# Substitutions in a minibinder against a BlaI/MecI/CopY family regulator

Target, a BlaI/MecI/CopY family transcriptional regulator from Eubacteriales: MVDTNLGAVEARFADIIWQNEPIHSRELAKICGEELNWKRPTAYNVLRKLCEKGIFQNNQGIVSSRISRQDFYGMQGEQFVEEAFEGSLPAFVAAFTARKKLTDGEIRELMGIIQREEGKSARERADMARKEGR

Starting design, an 88-residue minibinder: SSGLIEFIRELQKLFQEYVEKYNEAKEKGDEEKAKRILRIMISLYFWIQGLLDKLENKYEELTEEEKKELEEMRKRSKENEEELIKME

The predicted pose of the binder on its target:
């Protein structure tokens, strides 16, 4: 199972990986020293944590993503609804439309955006589960 | 398009409301609530980033006014990232 729950500093580290992958862990640690002011042990420990979460992988020192940046960001909408609205998409839509009156066309567009992100996240999780089951 | 811009705009407003709720929880010493709100804010920040990326992928289809609004939304998102880092 992929754990997409990251802190804000971990997110900046993740962006560094997505911008530079494939990258040797030693070079990644150097970039993190320059951009995040991290010591090498910190970079290696956080990398291990994100690999355990299933977001990245480290193959003999070569770091690459298991989840693309785009797919990770798409999953965050689902995570937000889970945490802020107990996973109820109808509750989120109701709360959102109470804040802003929308036309029927705007509502359909909003629902399309949310449903595309939800379907994409489910497909990505299924793909990751298949890869891990090999 | 205009629906996605309005959606992002409202999500950014919602982010600011959570900043206030986070500050309230911190003032009351409710560290568990503050931590929960921070997780919500981080997920919301990422979602907004992804939606901004989708809007930017259609940059050539945007009007000049929409391009200006995208630039302002990116600036706000950068400021929100910096605030989240401070909260951690």
């Amino acid at each position: 199972m992929v754990d997409t729950n990251l802190g804000a500093v971990e997110a900046r580290f993740a962006d560094i990986i997505w911008q530079n992958e494939p990258i040797h862990s030693r070079e990644l640690a150097k970039i993190c020293g320059e951009e995040l002011n991290w010591k090498r042990p910190t970079a290696y420990n956080v990398l291990r944590k994100l690999c355990e979460k299933g977001i990245f992988q480290n193959n003999q020192g070569i770091v690459s993503s298991r989840i693309s940046r785009q797919d990770f960001y798409g999953m965050q909408g689902e995570q937000f609804v889970e945490e802020a609205f107990e996973g109820s998409l109808p509750a989120f839509v109701a709360a959102f439309t109470a804040r802003k009156k929308l036309t029927d066309g705007e509502i359909r567009e909003l629902m399309g955006i949310i449903q595309r992100e939800e379907g994409k996240s489910a497909r990505e999780r299924a793909d990751m589960a298949r890869k891990e089951g090999r | 398009s205009s629906g996605l811009i309005e959606f992002i705009r409202e999500l950014q407003k919602l982010f600011q409301e959570y900043v206030e709720k986070y500050n309230e929880a911190k003032e009351k010493g409710d560290e568990e609530k503050a931590k929960r709100i921070l997780r919500i804010m981080i997920s919301l920040y990422f979602w907004i980033q992804g939606l901004l990326d989708k809007l930017e992928n259609k940059y050539e289809e945007l009007t000049e006014e929409e391009k200006k609004e995208l630039e302002e939304m990116r600036k706000r998102s950068k400021e929100n990232e910096e605030e989240l880092i401070k909260m951690e």

The site is mostly helical. The target offers a hydrophobic surface of Phe80, Phe92, Phe96, Leu110, Ile113 and Ile114, bordered by charged residues such as Arg69, Glu83 and Arg99. The binder's first two helices lie against this region, while its third helix and terminal loop reach target Gly7, Ala8, Val9 and Arg12.

All structures and changes in binding described here are predicted rather than measured. Each variant is made from the best design so far, initially the starting design, and every substitution is in the binder.

## Variant 1

If glutamate 17 to tryptophan and lysine 54 to histidine go ahead, the best design so far is predicted to remain much the better binder. These residues, in helices 1 and 2, originally form salt bridges with target Arg99 and Glu117, respectively. Neither replacement preserves the charge, which may matter, but the variant cannot be placed reliably on the target.

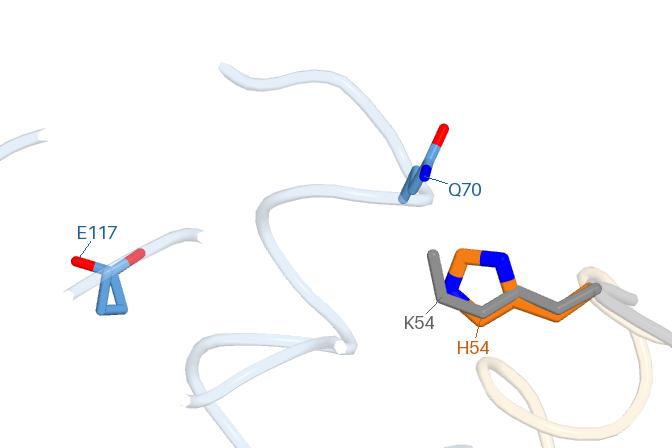
Lysine 54 to histidine near target Gln70 and Glu117, with the old side chain gray, the new one orange and target residues blue. Dashes in these pictures mark polar contacts in a single prediction; only those that persist from model to model count as bonds in the text.

## Variant 2

Against the best design so far, glutamine 49 to asparagine with isoleucine 85 to serine likely loses heavily on binding. Both replacements are shorter. Asn49 only grazes target Tyr73, and Ser85 gives up helix 3's packing against target Ala8, Val9 and Arg12. Binder Glu88 also loses its hydrogen bond to the target's Val9 backbone, suggesting that this end of the interface loosens.

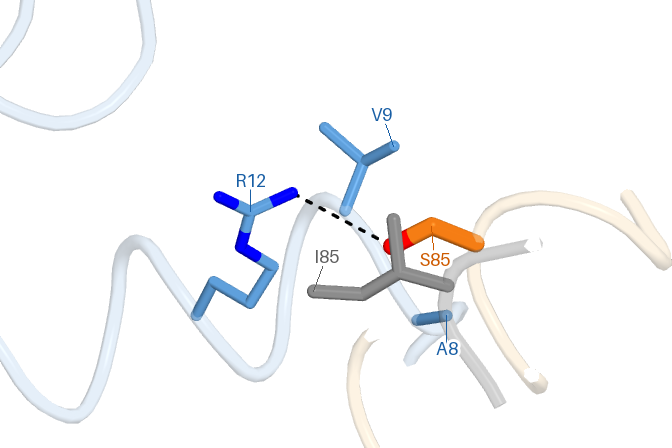
Isoleucine 85 to serine beside target Ala8, Val9 and Arg12.

## Variant 3

The phenylalanine 7 to glutamate variant should bind the target far less tightly than the best design so far. Phe7, in helix 1, sits among target Phe92, Phe96, Leu110 and Ile114. No dependable complex emerges with glutamate, probably because a carboxylate is costly to bury among nonpolar side chains.

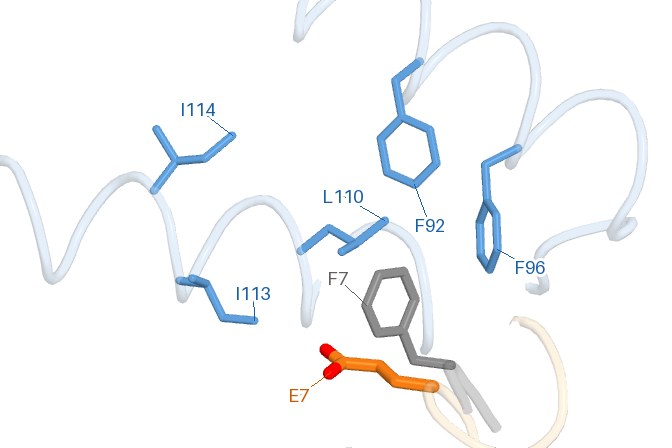
Phenylalanine 7 to glutamate among target Phe92, Phe96, Leu110, Ile113 and Ile114.

## Variant 4

The predicted binding outcome for serine 43 to alanine, compared with the best design so far, is a loss. Either side chain lies against target Gln79 and Phe80. Binder Leu4 loses contact with target Ile113, but the local contacts do not explain the result.

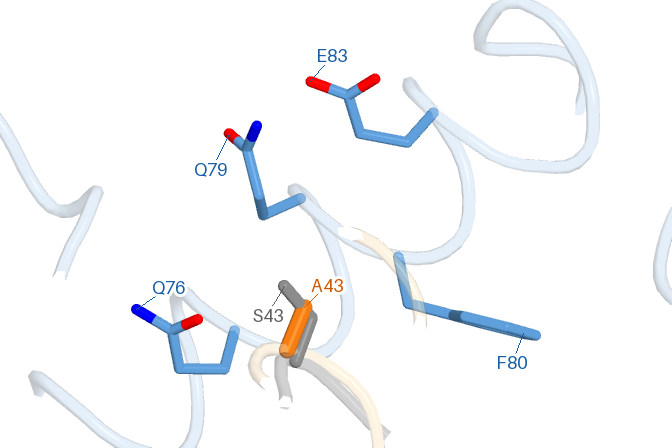
Serine 43 to alanine near target Gln76, Gln79, Phe80 and Glu83.

## Variant 5

With phenylalanine 7 to tyrosine, serine 43 to aspartate, leucine 51 to methionine and glutamate 81 to glutamine, the variant looks in the model like a far worse binder than the best design so far. Its placement is uncertain. Tyr7 would bring a hydroxyl into the hydrophobic pocket, and Asp43 a negative charge near target Glu83, so either could be responsible. Leu51 originally just brushes target Ile113, while Glu81 rests on target Arg12.

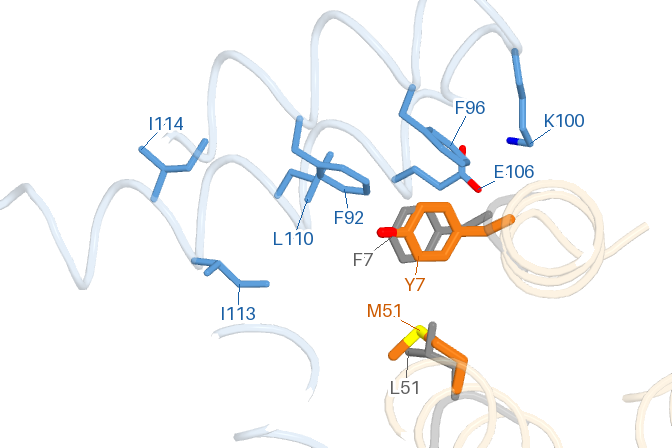
Phenylalanine 7 to tyrosine and leucine 51 to methionine, with target residues including Phe92, Phe96, Leu110 and Ile113.

## Variant 6

If leucine 14 to methionine, serine 43 to proline, glutamine 49 to lysine and leucine 84 to alanine go ahead, the best design so far is predicted to be outperformed. Lys49 keeps the contact with target Tyr73 and adds a salt bridge to target Asp15, despite the nearby positive charge of target Arg69. Pro43 extends its packing to target Gln76. Met14 trades target Phe80 for Phe96, and position 84 remains marginal. No substitution can be credited alone, and all four are carried forward.

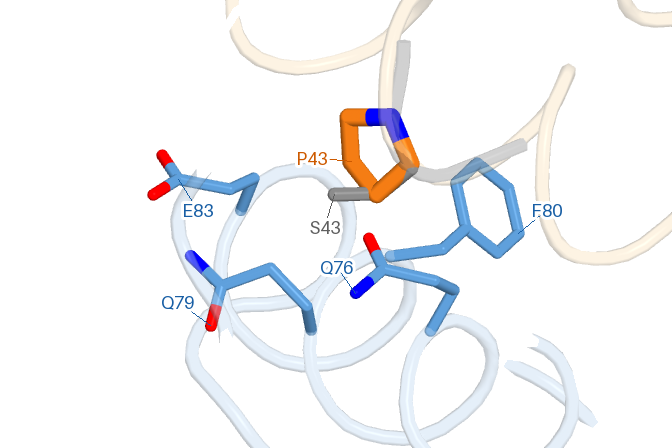
Serine 43 to proline near target Gln76, Gln79, Phe80 and Glu83.

## Variant 7

Against the best design so far, glutamate 17 to glutamine with proline 43 to leucine likely loses on binding. Neutral Gln17 cannot form the salt bridge to target Arg99, and binder Glu10 loses its bridge to the same arginine. Leu43 gains contact with target Glu83, but the added packing may not make up for the lost charge pairing.

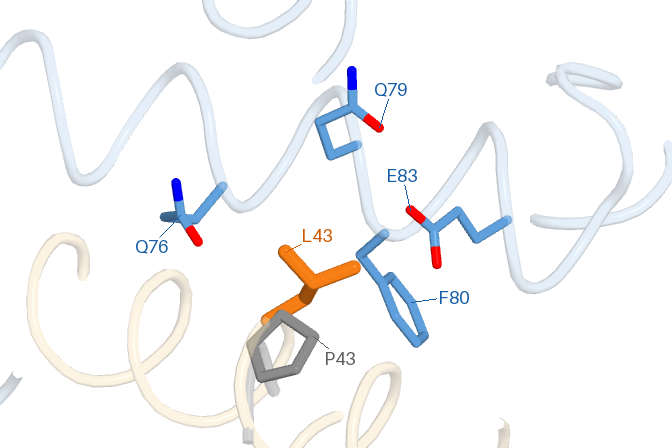
Proline 43 to leucine near target Gln76, Gln79, Phe80 and Glu83.

## Variant 8

A variant combining leucine 44 to isoleucine, phenylalanine 46 to valine, lysine 49 to glutamine and isoleucine 85 to leucine should bind far less tightly than the best design so far. No reliable binding mode is found. The changes remove the charge that pairs with target Asp15 and reshape side chains facing target Phe80, Tyr73 and Val9. Their individual effects cannot be separated.

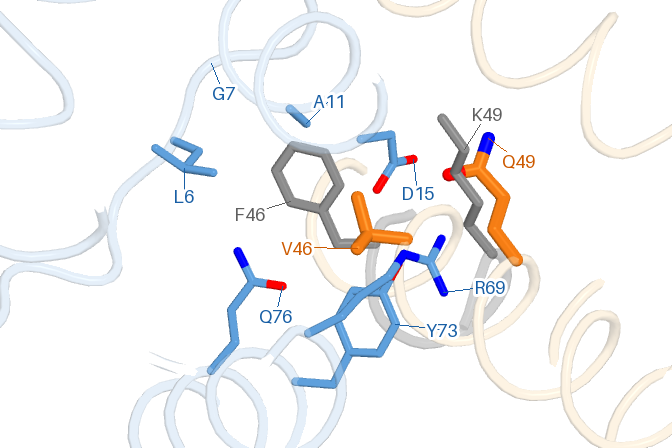
Phenylalanine 46 to valine and lysine 49 to glutamine near target Ala11, Asp15, Arg69, Tyr73 and Gln76.

## Variant 9

The computed binding outcome for glutamate 88 to arginine, relative to the best design so far, is a loss. Glu88, in the terminal loop, accepts hydrogen bonds from the backbone of target Ala8 and Val9, whereas Arg88 merely rests against Val9. Exposed amides at the start of a helix generally welcome a carboxylate, which probably explains the preference.

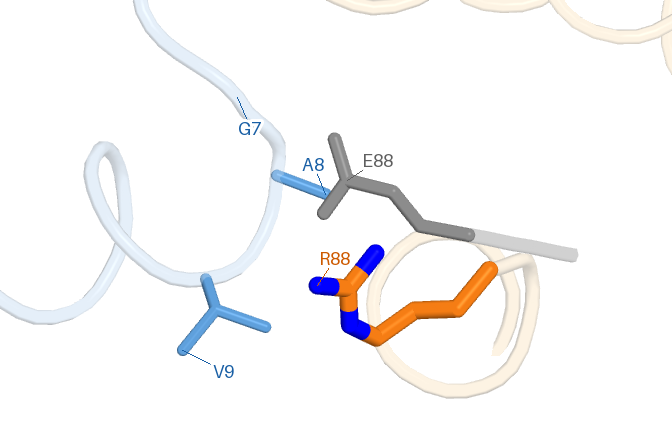
Glutamate 88 to arginine beside target Gly7, Ala8 and Val9.

## Variant 10

The isoleucine 40 to tyrosine variant looks in the model like a worse binder than the best design so far. Both residues meet target Phe80, Glu83 and Ala84, so the larger ring finds no new partner. Binder Met14 shifts from target Phe96 to Phe80, but the contacts give no clear cause.

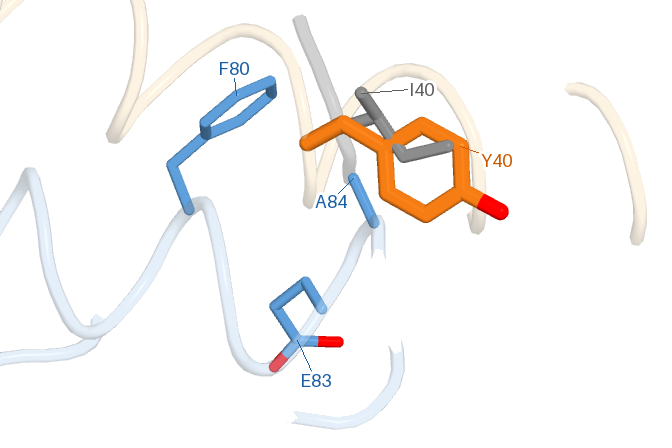
Isoleucine 40 to tyrosine against target Phe80, Glu83 and Ala84.

## Variant 11

If alanine 84 to isoleucine goes ahead, the best design so far is expected to be roughly matched as a binder. Like leucine and alanine before it, isoleucine makes only glancing contact with target Ala8, suggesting that this helix 3 position contributes little. Ala84 is retained.

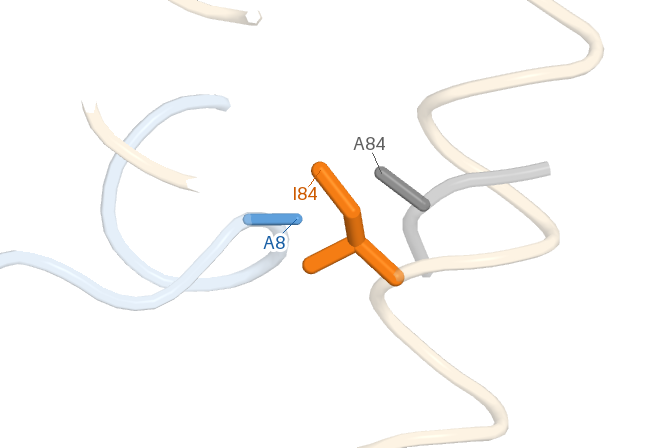
Alanine 84 to isoleucine near target Ala8.

## Variant 12

Against the best design so far, the combination of glutamate 6 to serine, methionine 14 to phenylalanine, phenylalanine 46 to asparagine and glutamate 82 to aspartate likely ties on binding. Ser6 replaces a salt bridge to target Lys100 with a hydrogen bond. Phe14 adds packing against target Phe92 and Ala95, Asn46 hydrogen-bonds to target Gln76, and Asp82 preserves a salt bridge to target Arg12. Gains and losses may cancel, and the variant is not adopted.

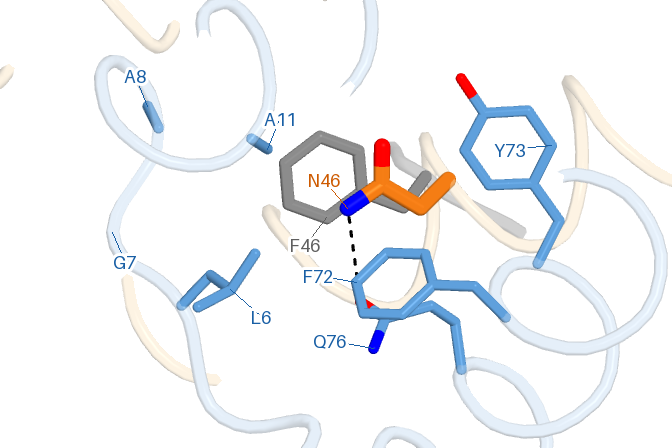
Phenylalanine 46 to asparagine, with target residues including Ala11, Phe72, Tyr73 and Gln76.

## Variant 13

The variant with phenylalanine 46 to asparagine alone should bind the target more tightly than the best design so far. Asn46 gives up contact with target Ala11, but stays against target Tyr73 and Gln76 and hydrogen-bonds to the latter. Binder Lys49 also gains a hydrogen bond to target Tyr73. A small amide appears to suit this partly polar surface, and Asn46 is carried forward. The other substitutions in variant 12, taken together, apparently offset its benefit.

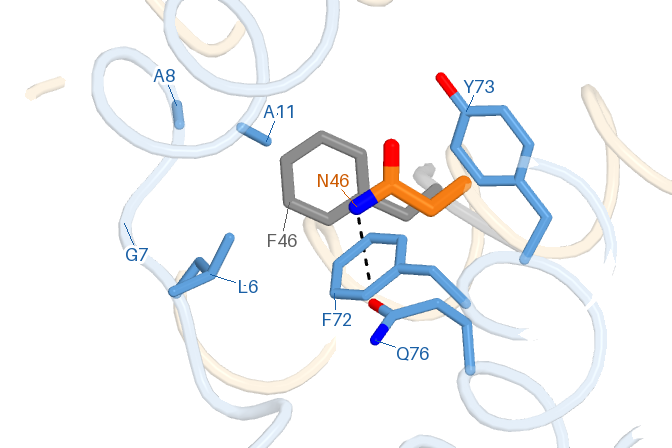
Phenylalanine 46 to asparagine near target Ala11, Tyr73 and Gln76.

## Variant 14

The predicted binding outcome for phenylalanine 7 to tryptophan, isoleucine 42 to valine, glutamate 81 to serine and isoleucine 85 to glutamate is a large loss relative to the best design so far. The complex cannot be modelled with confidence. Trp7 may crowd the pocket around target Phe96 and Leu110, while Val42 and Glu85 could weaken the nonpolar packing around target Ala8. Removing the repulsion between binder Glu81 and target Asp15 evidently does not compensate.

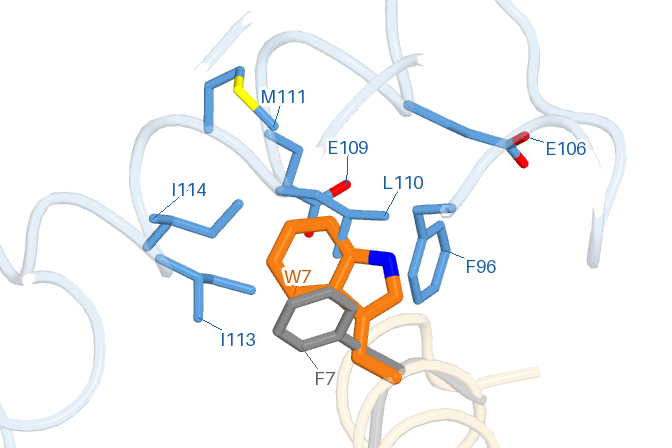
Phenylalanine 7 to tryptophan, overlaid on the earlier design's pose, near target Phe96, Leu110, Ile113 and Ile114.

## Variant 15

With glutamate 6 to aspartate, methionine 14 to glutamate, lysine 54 to arginine and glutamate 88 to arginine, the variant looks in the model like a much worse binder than the best design so far. Its position on the target is unresolved. Arg88 is already unfavorable alone, and Glu14 would put a charge beside target Phe80. Asp6 shortens the reach toward target Lys100, and Arg54 keeps a positive charge near target Arg116.

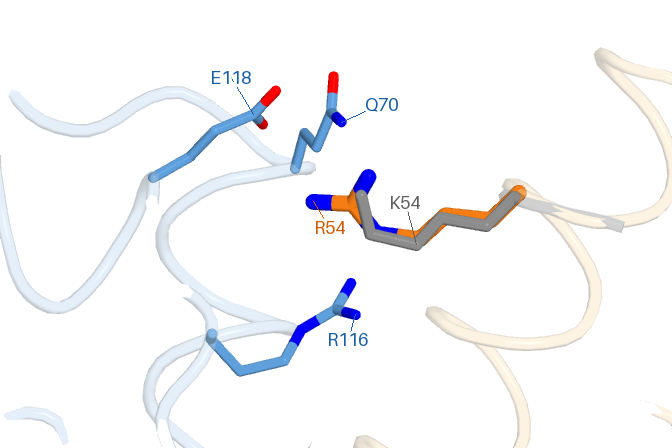
Lysine 54 to arginine, overlaid on the earlier design's pose, near target Gln70, Arg116 and Glu118.

## Variant 16

If glutamate 10 to proline, proline 43 to lysine, tyrosine 45 to arginine and aspartate 53 to serine go ahead, the best design so far is predicted to remain the better binder. Lys43 gains a salt bridge to target Glu83, but Pro10 and Ser53 give up those to target Arg99 and Arg69. Position 45 stays peripheral. Binder Phe7 also loses target Phe92, Leu110 and Ile113, possibly because proline distorts helix 1.

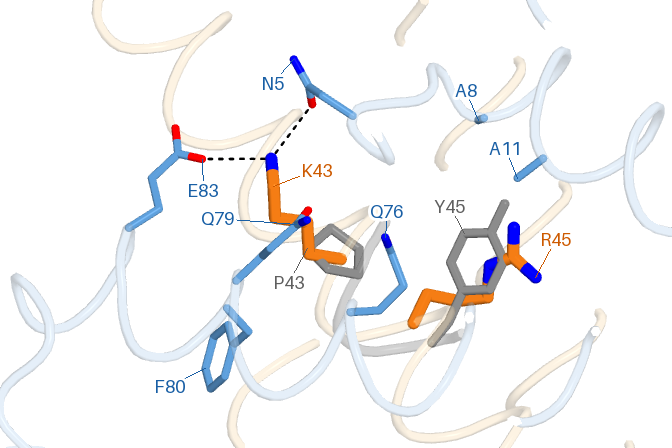
Proline 43 to lysine and tyrosine 45 to arginine, with target residues including Asn5, Ala8, Phe80 and Glu83.

## Variant 17

Against the best design so far, tyrosine 18 to glycine likely loses by a wide margin on binding. Tyr18 lies against target Phe80, whereas glycine makes no lasting contact. Glycine also tends to destabilize helices, so the loss may reflect both missing packing and a less stable helix 1.

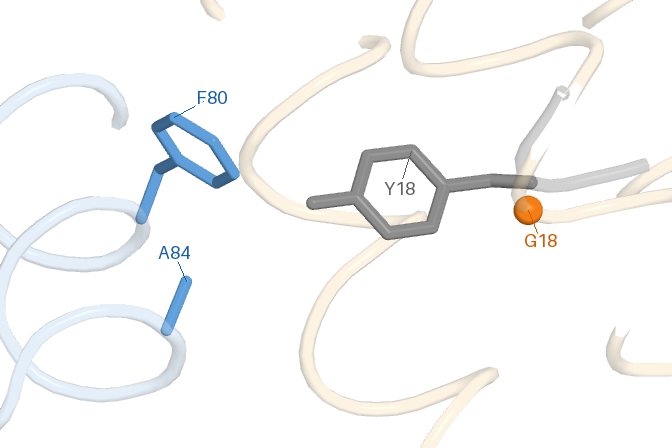
Tyrosine 18 to glycine near target Phe80 and Ala84.

## Variant 18

The variant with arginine 39 to lysine and tryptophan 47 to phenylalanine should bind more tightly than the best design so far. Lys39 loses the salt bridge to target Glu83. Phe47 keeps target Gln76, Gly77 and Ile114, leaves Phe80 and Phe92, and reaches Ile113. Binder Phe7 moves from target Phe92 toward Leu102, Glu106 and Glu109. The smaller ring may allow a better fit, although neither substitution is tested alone. Both are kept.

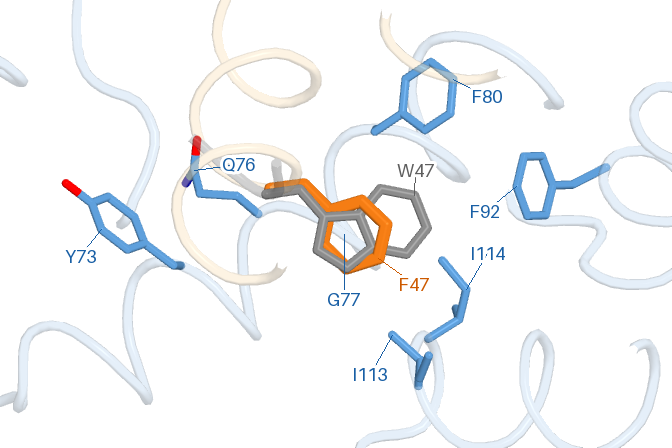
Tryptophan 47 to phenylalanine among target Gln76, Gly77, Phe80, Phe92, Ile113 and Ile114.

## What the predictions favor

Variant 18 is the best design overall and is predicted to bind far better than the starting design, with a confidently modelled interface. It carries Met14, Lys39, Pro43, Asn46, Phe47, Lys49 and Ala84.

Final design: SSGLIEFIRELQKMFQEYVEKYNEAKEKGDEEKAKRILKIMIPLYNFIKGLLDKLENKYEELTEEEKKELEEMRKRSKENEEEAIKME

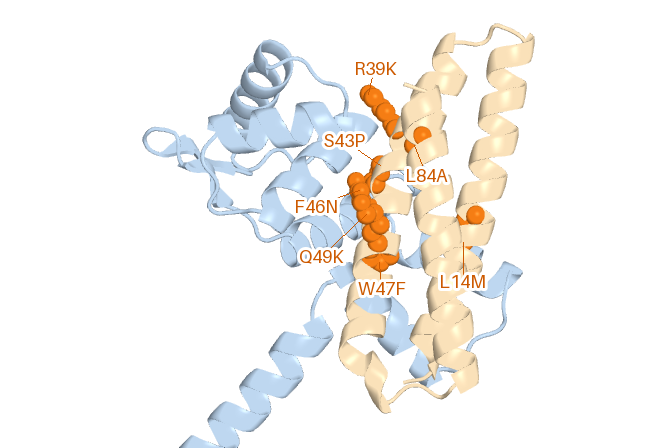
The final complex, with the target pale blue, the binder pale orange and side chains that differ from the start shown as orange spheres.

The predictions favor a hydrophobic center, with binder Phe7 against target Phe96, Leu110 and Ile113, supported by binder Leu11, Met14, Ile40, Leu44 and Phe47. Proline is the retained choice at position 43, while 46 benefits from a small amide that hydrogen-bonds to target Gln76.

Around this center, the favored design matches charges: binder Glu10 and Glu17 with target Arg99, Glu6 with target Lys100, Lys49 with target Asp15, and Asp53 with target Arg69. These pairings are never tested singly. Near the target's N-terminus, binder Ile85 supplies nonpolar packing and Glu88 accepts backbone hydrogen bonds, while position 84 appears tolerant.

The clearest changes to avoid, each predicted to weaken binding alone, are glutamate at binder position 7, glycine at 18, tyrosine at 40, arginine at 88, and alanine in place of serine at 43. Tyrosine or tryptophan at 7 and polar residues at 85 also warrant caution, although they appear only alongside other substitutions.